# Side-chain replacements in a minibinder against PSMG3

The target is PSMG3 from Flustrina.

Target sequence: MPEHSEPIQKCVVVNAIPTNLLCQEFEDKYLMIVTQHRKLGTLTLVTEDAALPHSDNVKTYTMQVVLGADNEVTQVIARQFAQTCKVKKPVLVASALKDSSREVVKLICAELDQLQHAESAVSS

Starting minibinder: SMNEEYAKWIFDTFSEEAEILKSKVKDVLEGKDGDPVVVRKLIKNYFLAIDAFSPLLKSFGSEAAKKLKKIKKEMEEALEELEKKLNN

A model of the two together, with the target as the first chain:
């Protein structure tokens, strides 16, 4: 059994804010860290619901704040970050944003997507 | 190194939350405020979170993992006191 993949990480500047990104796949879960505060912030477990066995066109998610402040904005942001994940596993999202505007969240999701695609595309 | 920085961020997050949870336990035990069932759930979630980060911390350095193990033990003791109140 593979122990776990090595974490992939980068630091990017998003709307003038240094933003640290880290992703790591484990056997039973996917870990995602998105921070602008040099802290983990709120930890949210995002699980894709087992919905319609005949169609996977509609995906729904359950968010459970495991640690930190339980507010609606944080849960929505965690879901959006988790949706960049390409594996079908629960995603534990640690998020600490200075700027949670739709603009910043969209840019971070693009950076997360690029980070995760680079891992799969550079397999050679 | 970024690994040392991540280890520090992880430790600081769990250390800060532990102080918050210990304060909530104290308030419940003294009859001031709070629901012991809710606080117990928060502590169990804390354990789930700290255990989820253990493999990452192990890859970054043993000192952070050792320090978190001490904090987890303190939280286990706090949970034990809280459960005594729930059973009475």
């Amino acid at each position: 059994m593979p122990e776990h993949s090595e974490p992939i990480q980068k630091c990017v500047v998003v709307n003038a804010i240094p933003t640290n990104l880290l992703c790591q796949e484990f056997e039973d879960k996917y870990l995602m860290i998105v921070t602008q505060h040099r802290k983990l912030g709120t930890l949210t477990l995002v699980t894709e619901d087992a919905a319609l066995p005949h169609s996977d066109n509609v995906k729904t998610y359950t968010m459970q704040v495991v640690l930190g402040a339980d507010n609606e904005v944080t849960q929505v942001i965690a879901r959006q970050f988790a949706q960049t994940c390409k594996v079908k596993k629960p995603v534990l999202v640690a998020s600490a944003l200075k700027d949670s505007s739709r603009e910043v969240v969209k840019l971070i999701c693009a950076e997360l997507d690029q980070l995760q695609h680079a891992e799969s595309a550079v397999s050679s | 190194s970024m690994n040392e920085e991540y280890a520090k961020w992880i430790f600081d997050t769990f250390s800060e939350e532990a102080e918050i949870l210990k304060s909530k336990v104290k308030d419940v035990l003294e009859g001031k405020d709070g629901d012991p069932v809710v606080v117990r759930k928060l502590i169990k979630n804390y354990f789930l979170a700290i255990d989820a980060f253990s493999p990452l911390l192990k890859s970054f350095g043993s000192e952070a993992a050792k320090k978190l193990k001490k904090i987890k033990k303190e939280m286990e003791e706090a949970l034990e006191e809280l459960e005594k109140k729930l059973n009475n």

The structures and binding outcomes described here all come from computational prediction, and none has been measured.

## Helix 1 and the target's loops

The first mutant is F14Y/A52E. In the starting design, our initial baseline, F14 on helix 1 rests against the target's L67, and A52 on helix 2 against its K29. This variant is predicted to bind far less tightly than the baseline. It cannot be placed reliably on the target, so neither replacement can be singled out.

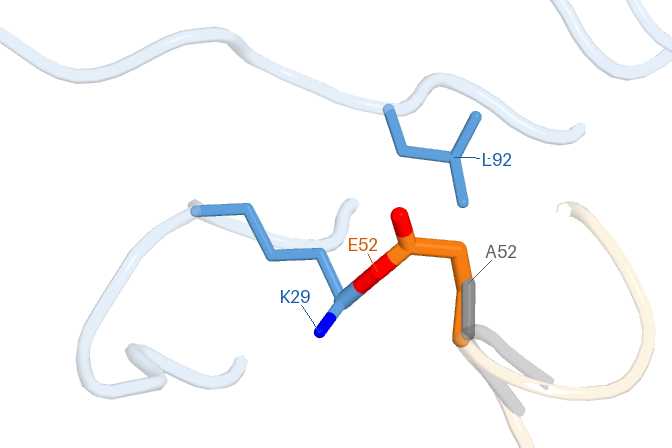
A52E beside target K29 and L92, with the old side chain in gray, the new one in orange and target residues in blue. These views use one predicted model apiece and draw its polar contacts as dashes; the text follows the consensus of the predictions, so the two can differ.

W9M replaces a tryptophan that covers target N20, T35, R38 and K39 and hydrogen-bonds to the R38 backbone. The sequence containing W9M is predicted to bind about as tightly, and the baseline keeps W9. Methionine gives up N20 and the hydrogen bond but reaches target L40, so a long, flexible side chain can apparently stand in for the ring.

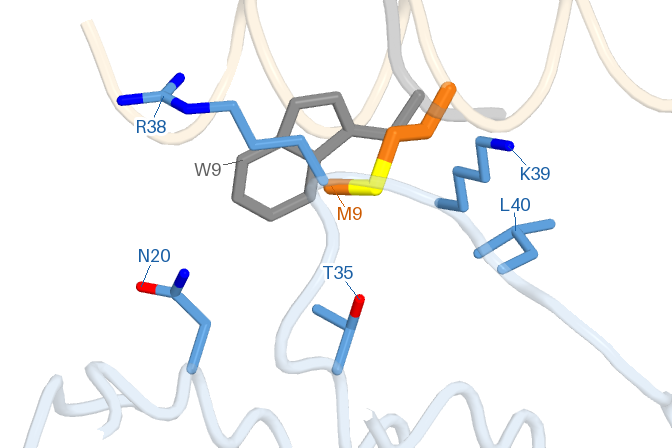
W9M among target N20, T35, R38, K39 and L40.

E17N changes a glutamate lying against target L67. Here's what it does to this binder: it raises predicted affinity, and E17N joins the baseline. Asparagine touches the same leucine, so the contacts alone don't explain the gain. Possibly a neutral amide costs less than a charge to hold beside a hydrophobic side chain.

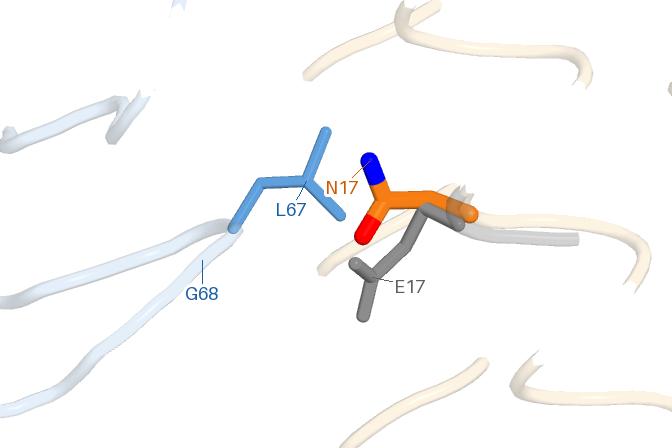
E17N next to target L67 and G68.

## The central hydrophobic patch and its border

In A49F/F53S, the original alanine just grazes target L43 and V66, while the phenylalanine sits among target L31, I33, L40, L43 and L92. Taken together, these replacements are expected to leave binding far weaker. No dependable bound arrangement emerges. Stripping the ring from that patch and crowding position 49 are both plausible causes.

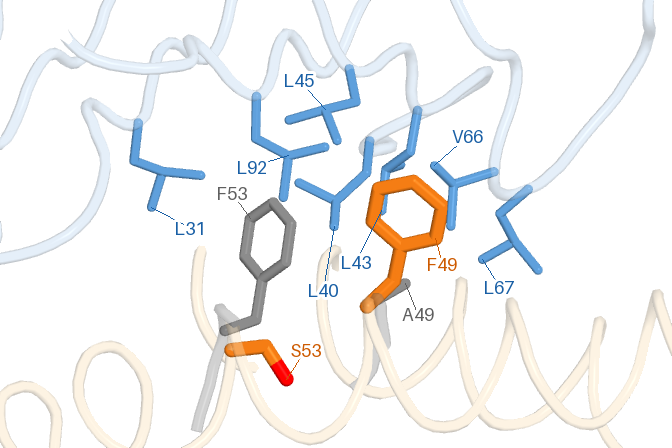
A49F/F53S laid onto the earlier design's pose, with target L31, L40, L43, L45, V66, L67 and L92.

A49L enlarges only that alanine near target L43 and V66. The sequence containing it is predicted to bind far more loosely. Leucine meets target L43, V66, L67 and L92, but binder N45 loses its hydrogen bond to target Q64, and binder F53 leaves target I33. The extra bulk probably props helix 2 away from its other contacts.

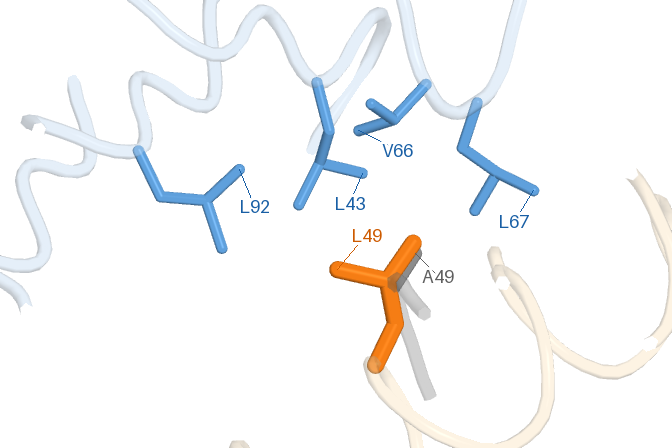
A49L facing target L43, V66, L67 and L92.

W9Q/F14W alters the tryptophan lying along target R38 and K39 and the phenylalanine on target L67. The effect on this binder is a steep fall in predicted affinity. There is no trustworthy complex to inspect, which leaves open whether the polar glutamine, the larger ring at 14 or both are responsible.

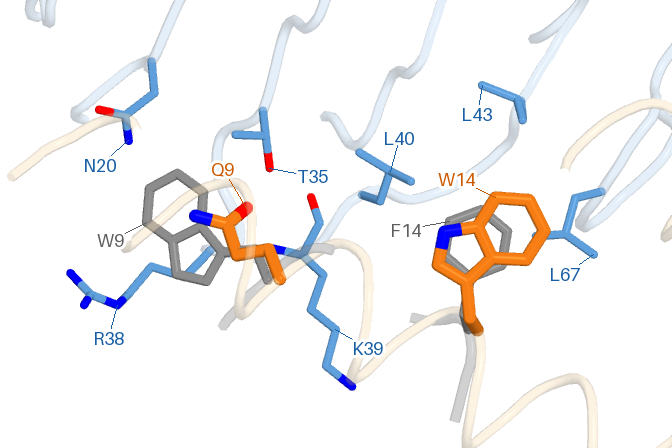
W9Q/F14W with target N20, T35, R38, K39, L40, L43 and L67.

W9H/T13Y changes the same tryptophan along with a threonine resting on target L40. This variant is computed to bind far less tightly than the baseline. Histidine keeps the backbone hydrogen bond but touches only target R38. Tyrosine reaches target L40, L43 and L67 and bonds to the G41 backbone, while binder Y6 loses target I33. Reduced coverage at 9, or a helix displaced by the tyrosine, could outweigh the new contacts.

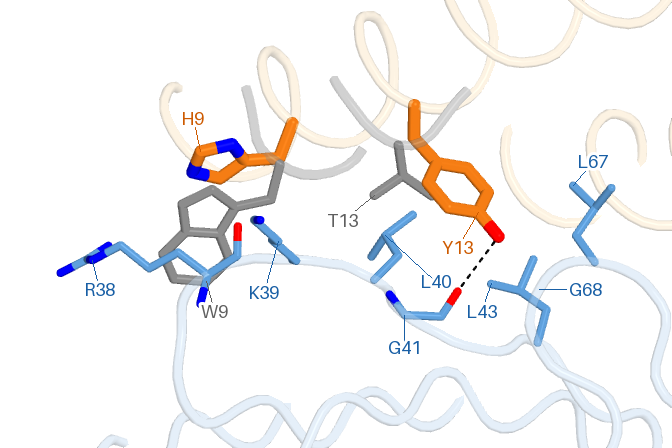
W9H/T13Y near target R38 to G41, L43 and L67.

## The flanks of the patch

E16R/L56D replaces a glutamate with no lasting target contact in the baseline and a leucine nestled against target P7, L22 and L31. The resulting sequence is expected to bind far more loosely. Arginine finds no steady partner either, and aspartate touches only target F26. Putting a charge on the leucine's hydrophobic site is the likelier cause, though the pair doesn't isolate it.

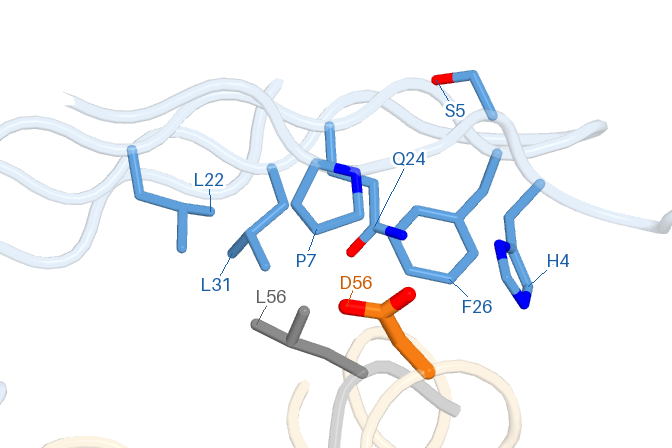
L56D with target residues including P7, L22, F26 and L31.

W9I returns to the tryptophan spanning target N20, T35, R38 and K39. Here's what isoleucine does: it lowers predicted affinity. It touches target R38, K39 and L40, without the hydrogen bond. Methionine also lacks that bond but still reaches T35, which suggests that the shorter, branched shape is the difficulty.

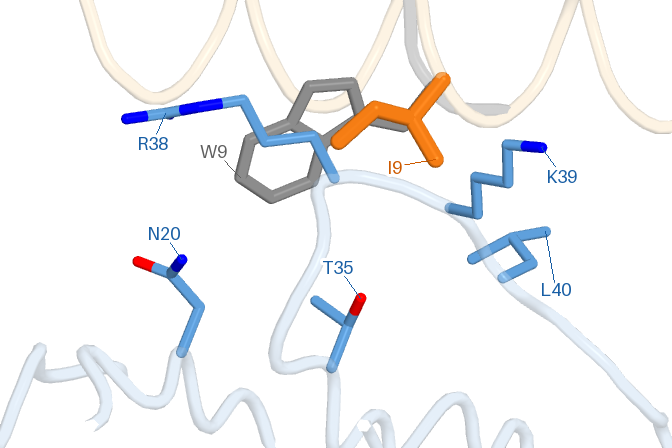
W9I among target N20, T35, R38, K39 and L40.

L56F puts a ring in place of the leucine on target P7, L22 and L31. Taken alone, this variant is predicted to bind less tightly than the baseline. Phenylalanine keeps target L22 and picks up F26 but leaves P7 and L31, so the site seems to need a particular shape as well as hydrophobicity.

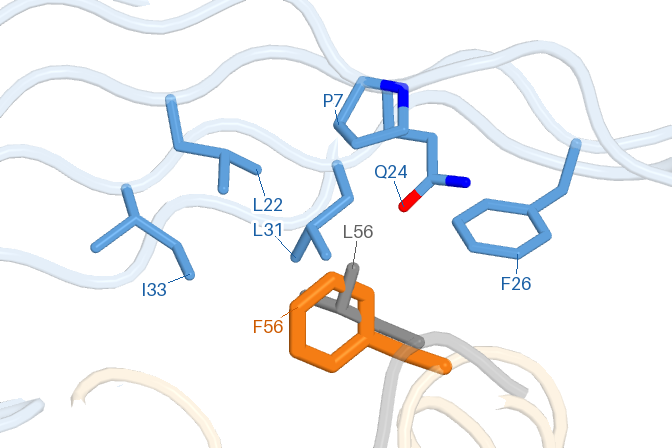
L56F beside target P7, L22, Q24, F26, L31 and I33.

E16D/A52Q changes the unengaged glutamate and the alanine against target K29. The sequence containing both is predicted to bind more loosely. Aspartate forms a salt bridge with target K39, and glutamine hydrogen-bonds to target K29 and touches L92. However, binder N3, F53 and L56 lose target Q9, I33 and P7, respectively. The new polar contacts perhaps cannot repay a poorer fit elsewhere.

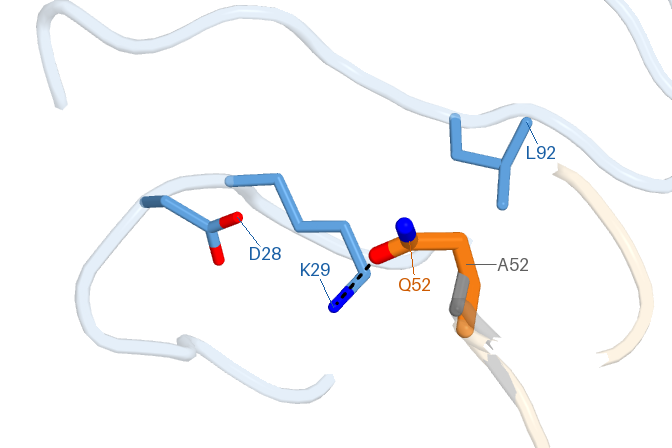
A52Q near target D28, K29 and L92.

Y6F/Y46F removes two hydroxyls. Binder Y6 lies on target L22 and I33 and hydrogen-bonds to the L21 backbone, while Y46 only brushes target V66 and L67. The pair lowers predicted affinity. Both rings keep similar neighbours, with F6 adding target N20 and binder M2 meeting target Q9, but the backbone bond is gone. That loss may be the reason, although Y46F could contribute.

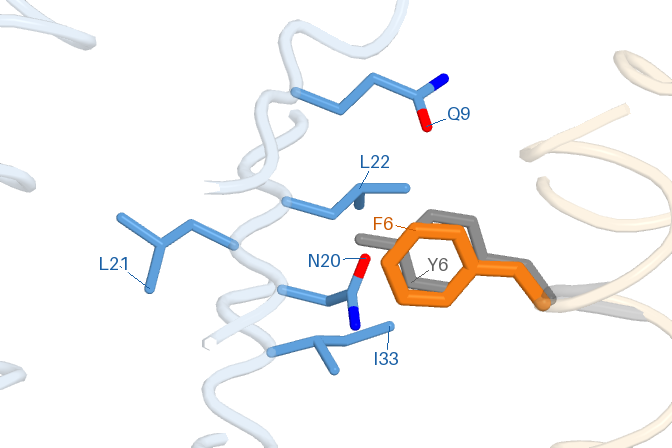
Y6F with target Q9, N20, L21, L22 and I33.

## Along helix 2 and across to helix 1

In T13S/P55D, the threonine being replaced touches target L40 and the proline touches target F26. This variant is predicted to bind more tightly, and both replacements enter the baseline alongside E17N. Both contacts survive, and aspartate adds a salt bridge to target K29. Binder S59 now hydrogen-bonds to target Q24, and binder F60 settles on target P7 and L22. Removing proline may let helix 2 sit better, but the serine's share is unknown.

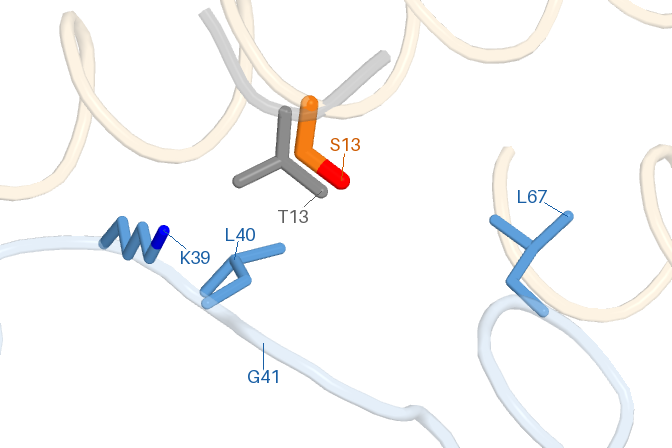
T13S beside target K39, L40, G41 and L67.

L48P/L56Q replaces a leucine skimming target L45 and L92 and the leucine on target P7, L22 and L31. This sequence is predicted to bind far more loosely, and its position on the target is uncertain. Proline could disrupt helix 2, and glutamine probably suits the hydrophobic site poorly. Either might suffice.

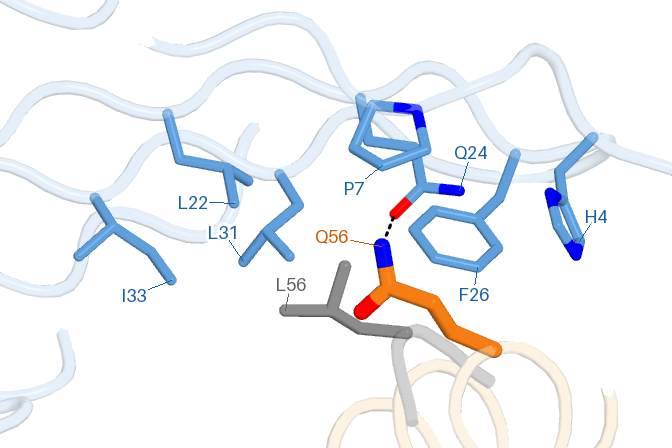
L56Q with target residues including P7, L22, F26 and L31.

D55M exchanges the aspartate that touches target F26 and pairs with K29. Here's what it does: it leaves predicted affinity about unchanged, so D55 stays. Methionine keeps F26 without the salt bridge. Binder M2 and L48 gain target N20 and L92, respectively, while binder A52 loses K29. The salt bridge therefore seems dispensable, or at least replaceable by packing.

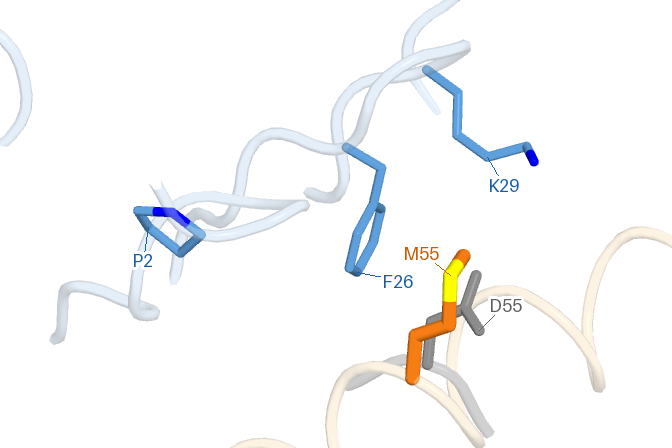
D55M near target P2, F26 and K29.

N3R replaces an asparagine early in helix 1 that hydrogen-bonds to target Q9. Taken alone, the variant is expected to bind about as tightly as the baseline, which keeps N3. Arginine only brushes target E6 and P7, while binder D55 leans onto target K29 and binder L56 loses target L22. The bond to Q9 probably contributes little.

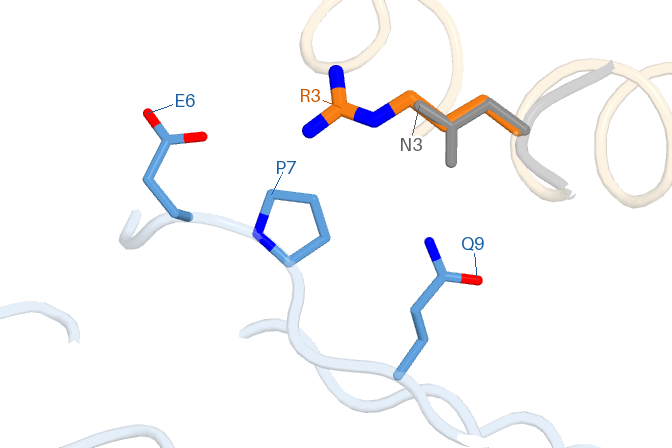
N3R beside target E6, P7 and Q9.

K41L/F53M alters a lysine that scarcely reaches target Q64 and the phenylalanine among target L31, I33, L40, L43 and L92. The sequence containing both is predicted to bind with much the same tightness and is not carried forward. Leucine has no steady partner, while methionine holds target L31, L40 and L43. Binder F14 gains target L40, and binder D55 comes near the like-charged target D28. Methionine seems to cover enough of the patch, though the replacements could offset each other.

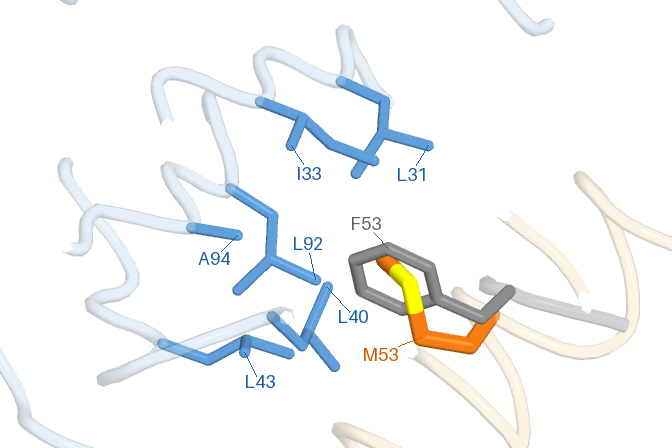
F53M among target L31, I33, L40, L43, L92 and A94.

## The whole interface

The best design carries T13S/E17N/P55D. It is predicted to bind far more tightly than the start, with a confidently modelled interface.

Final sequence: SMNEEYAKWIFDSFSENAEILKSKVKDVLEGKDGDPVVVRKLIKNYFLAIDAFSDLLKSFGSEAAKKLKKIKKEMEEALEELEKKLNN

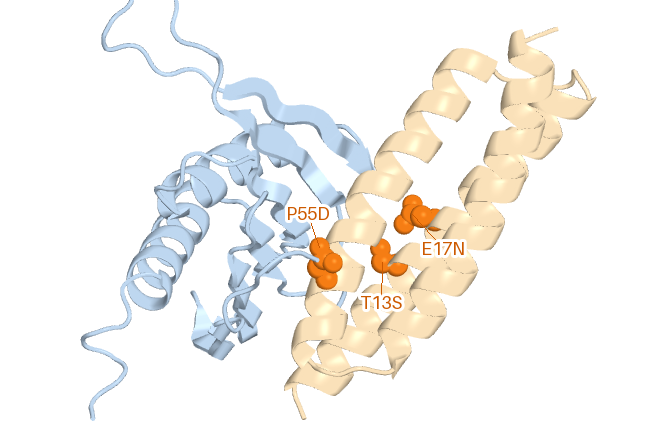
The final complex, with the target in pale blue, the binder in pale orange and side chains that differ from the start as orange spheres.

The predictions favor a binder that covers this target's hydrophobic strands and loops with closely fitting side chains. On helix 2, that means a large hydrophobic residue at 53 (phenylalanine, or perhaps methionine), a small one at 49, and leucine at 56, with F60 sharing target P7 and L22. On helix 1, they favor tyrosine at 6, tryptophan or methionine at 9, a small residue at 13 against target L40, and F14 with a neutral asparagine at 17 against target L67. Binder positions 3 and 55 look more tolerant, with aspartate and methionine serving about equally at 55.

The predictions argue against extra bulk at 49, isoleucine at 9 and phenylalanine at 56. Less certainly, because the evidence comes from paired replacements, they also disfavor polar residues at 9, 53 or 56, larger rings at 13 or 14, and proline at 48. A new contact seems to be worth little when it comes with losses elsewhere in the interface.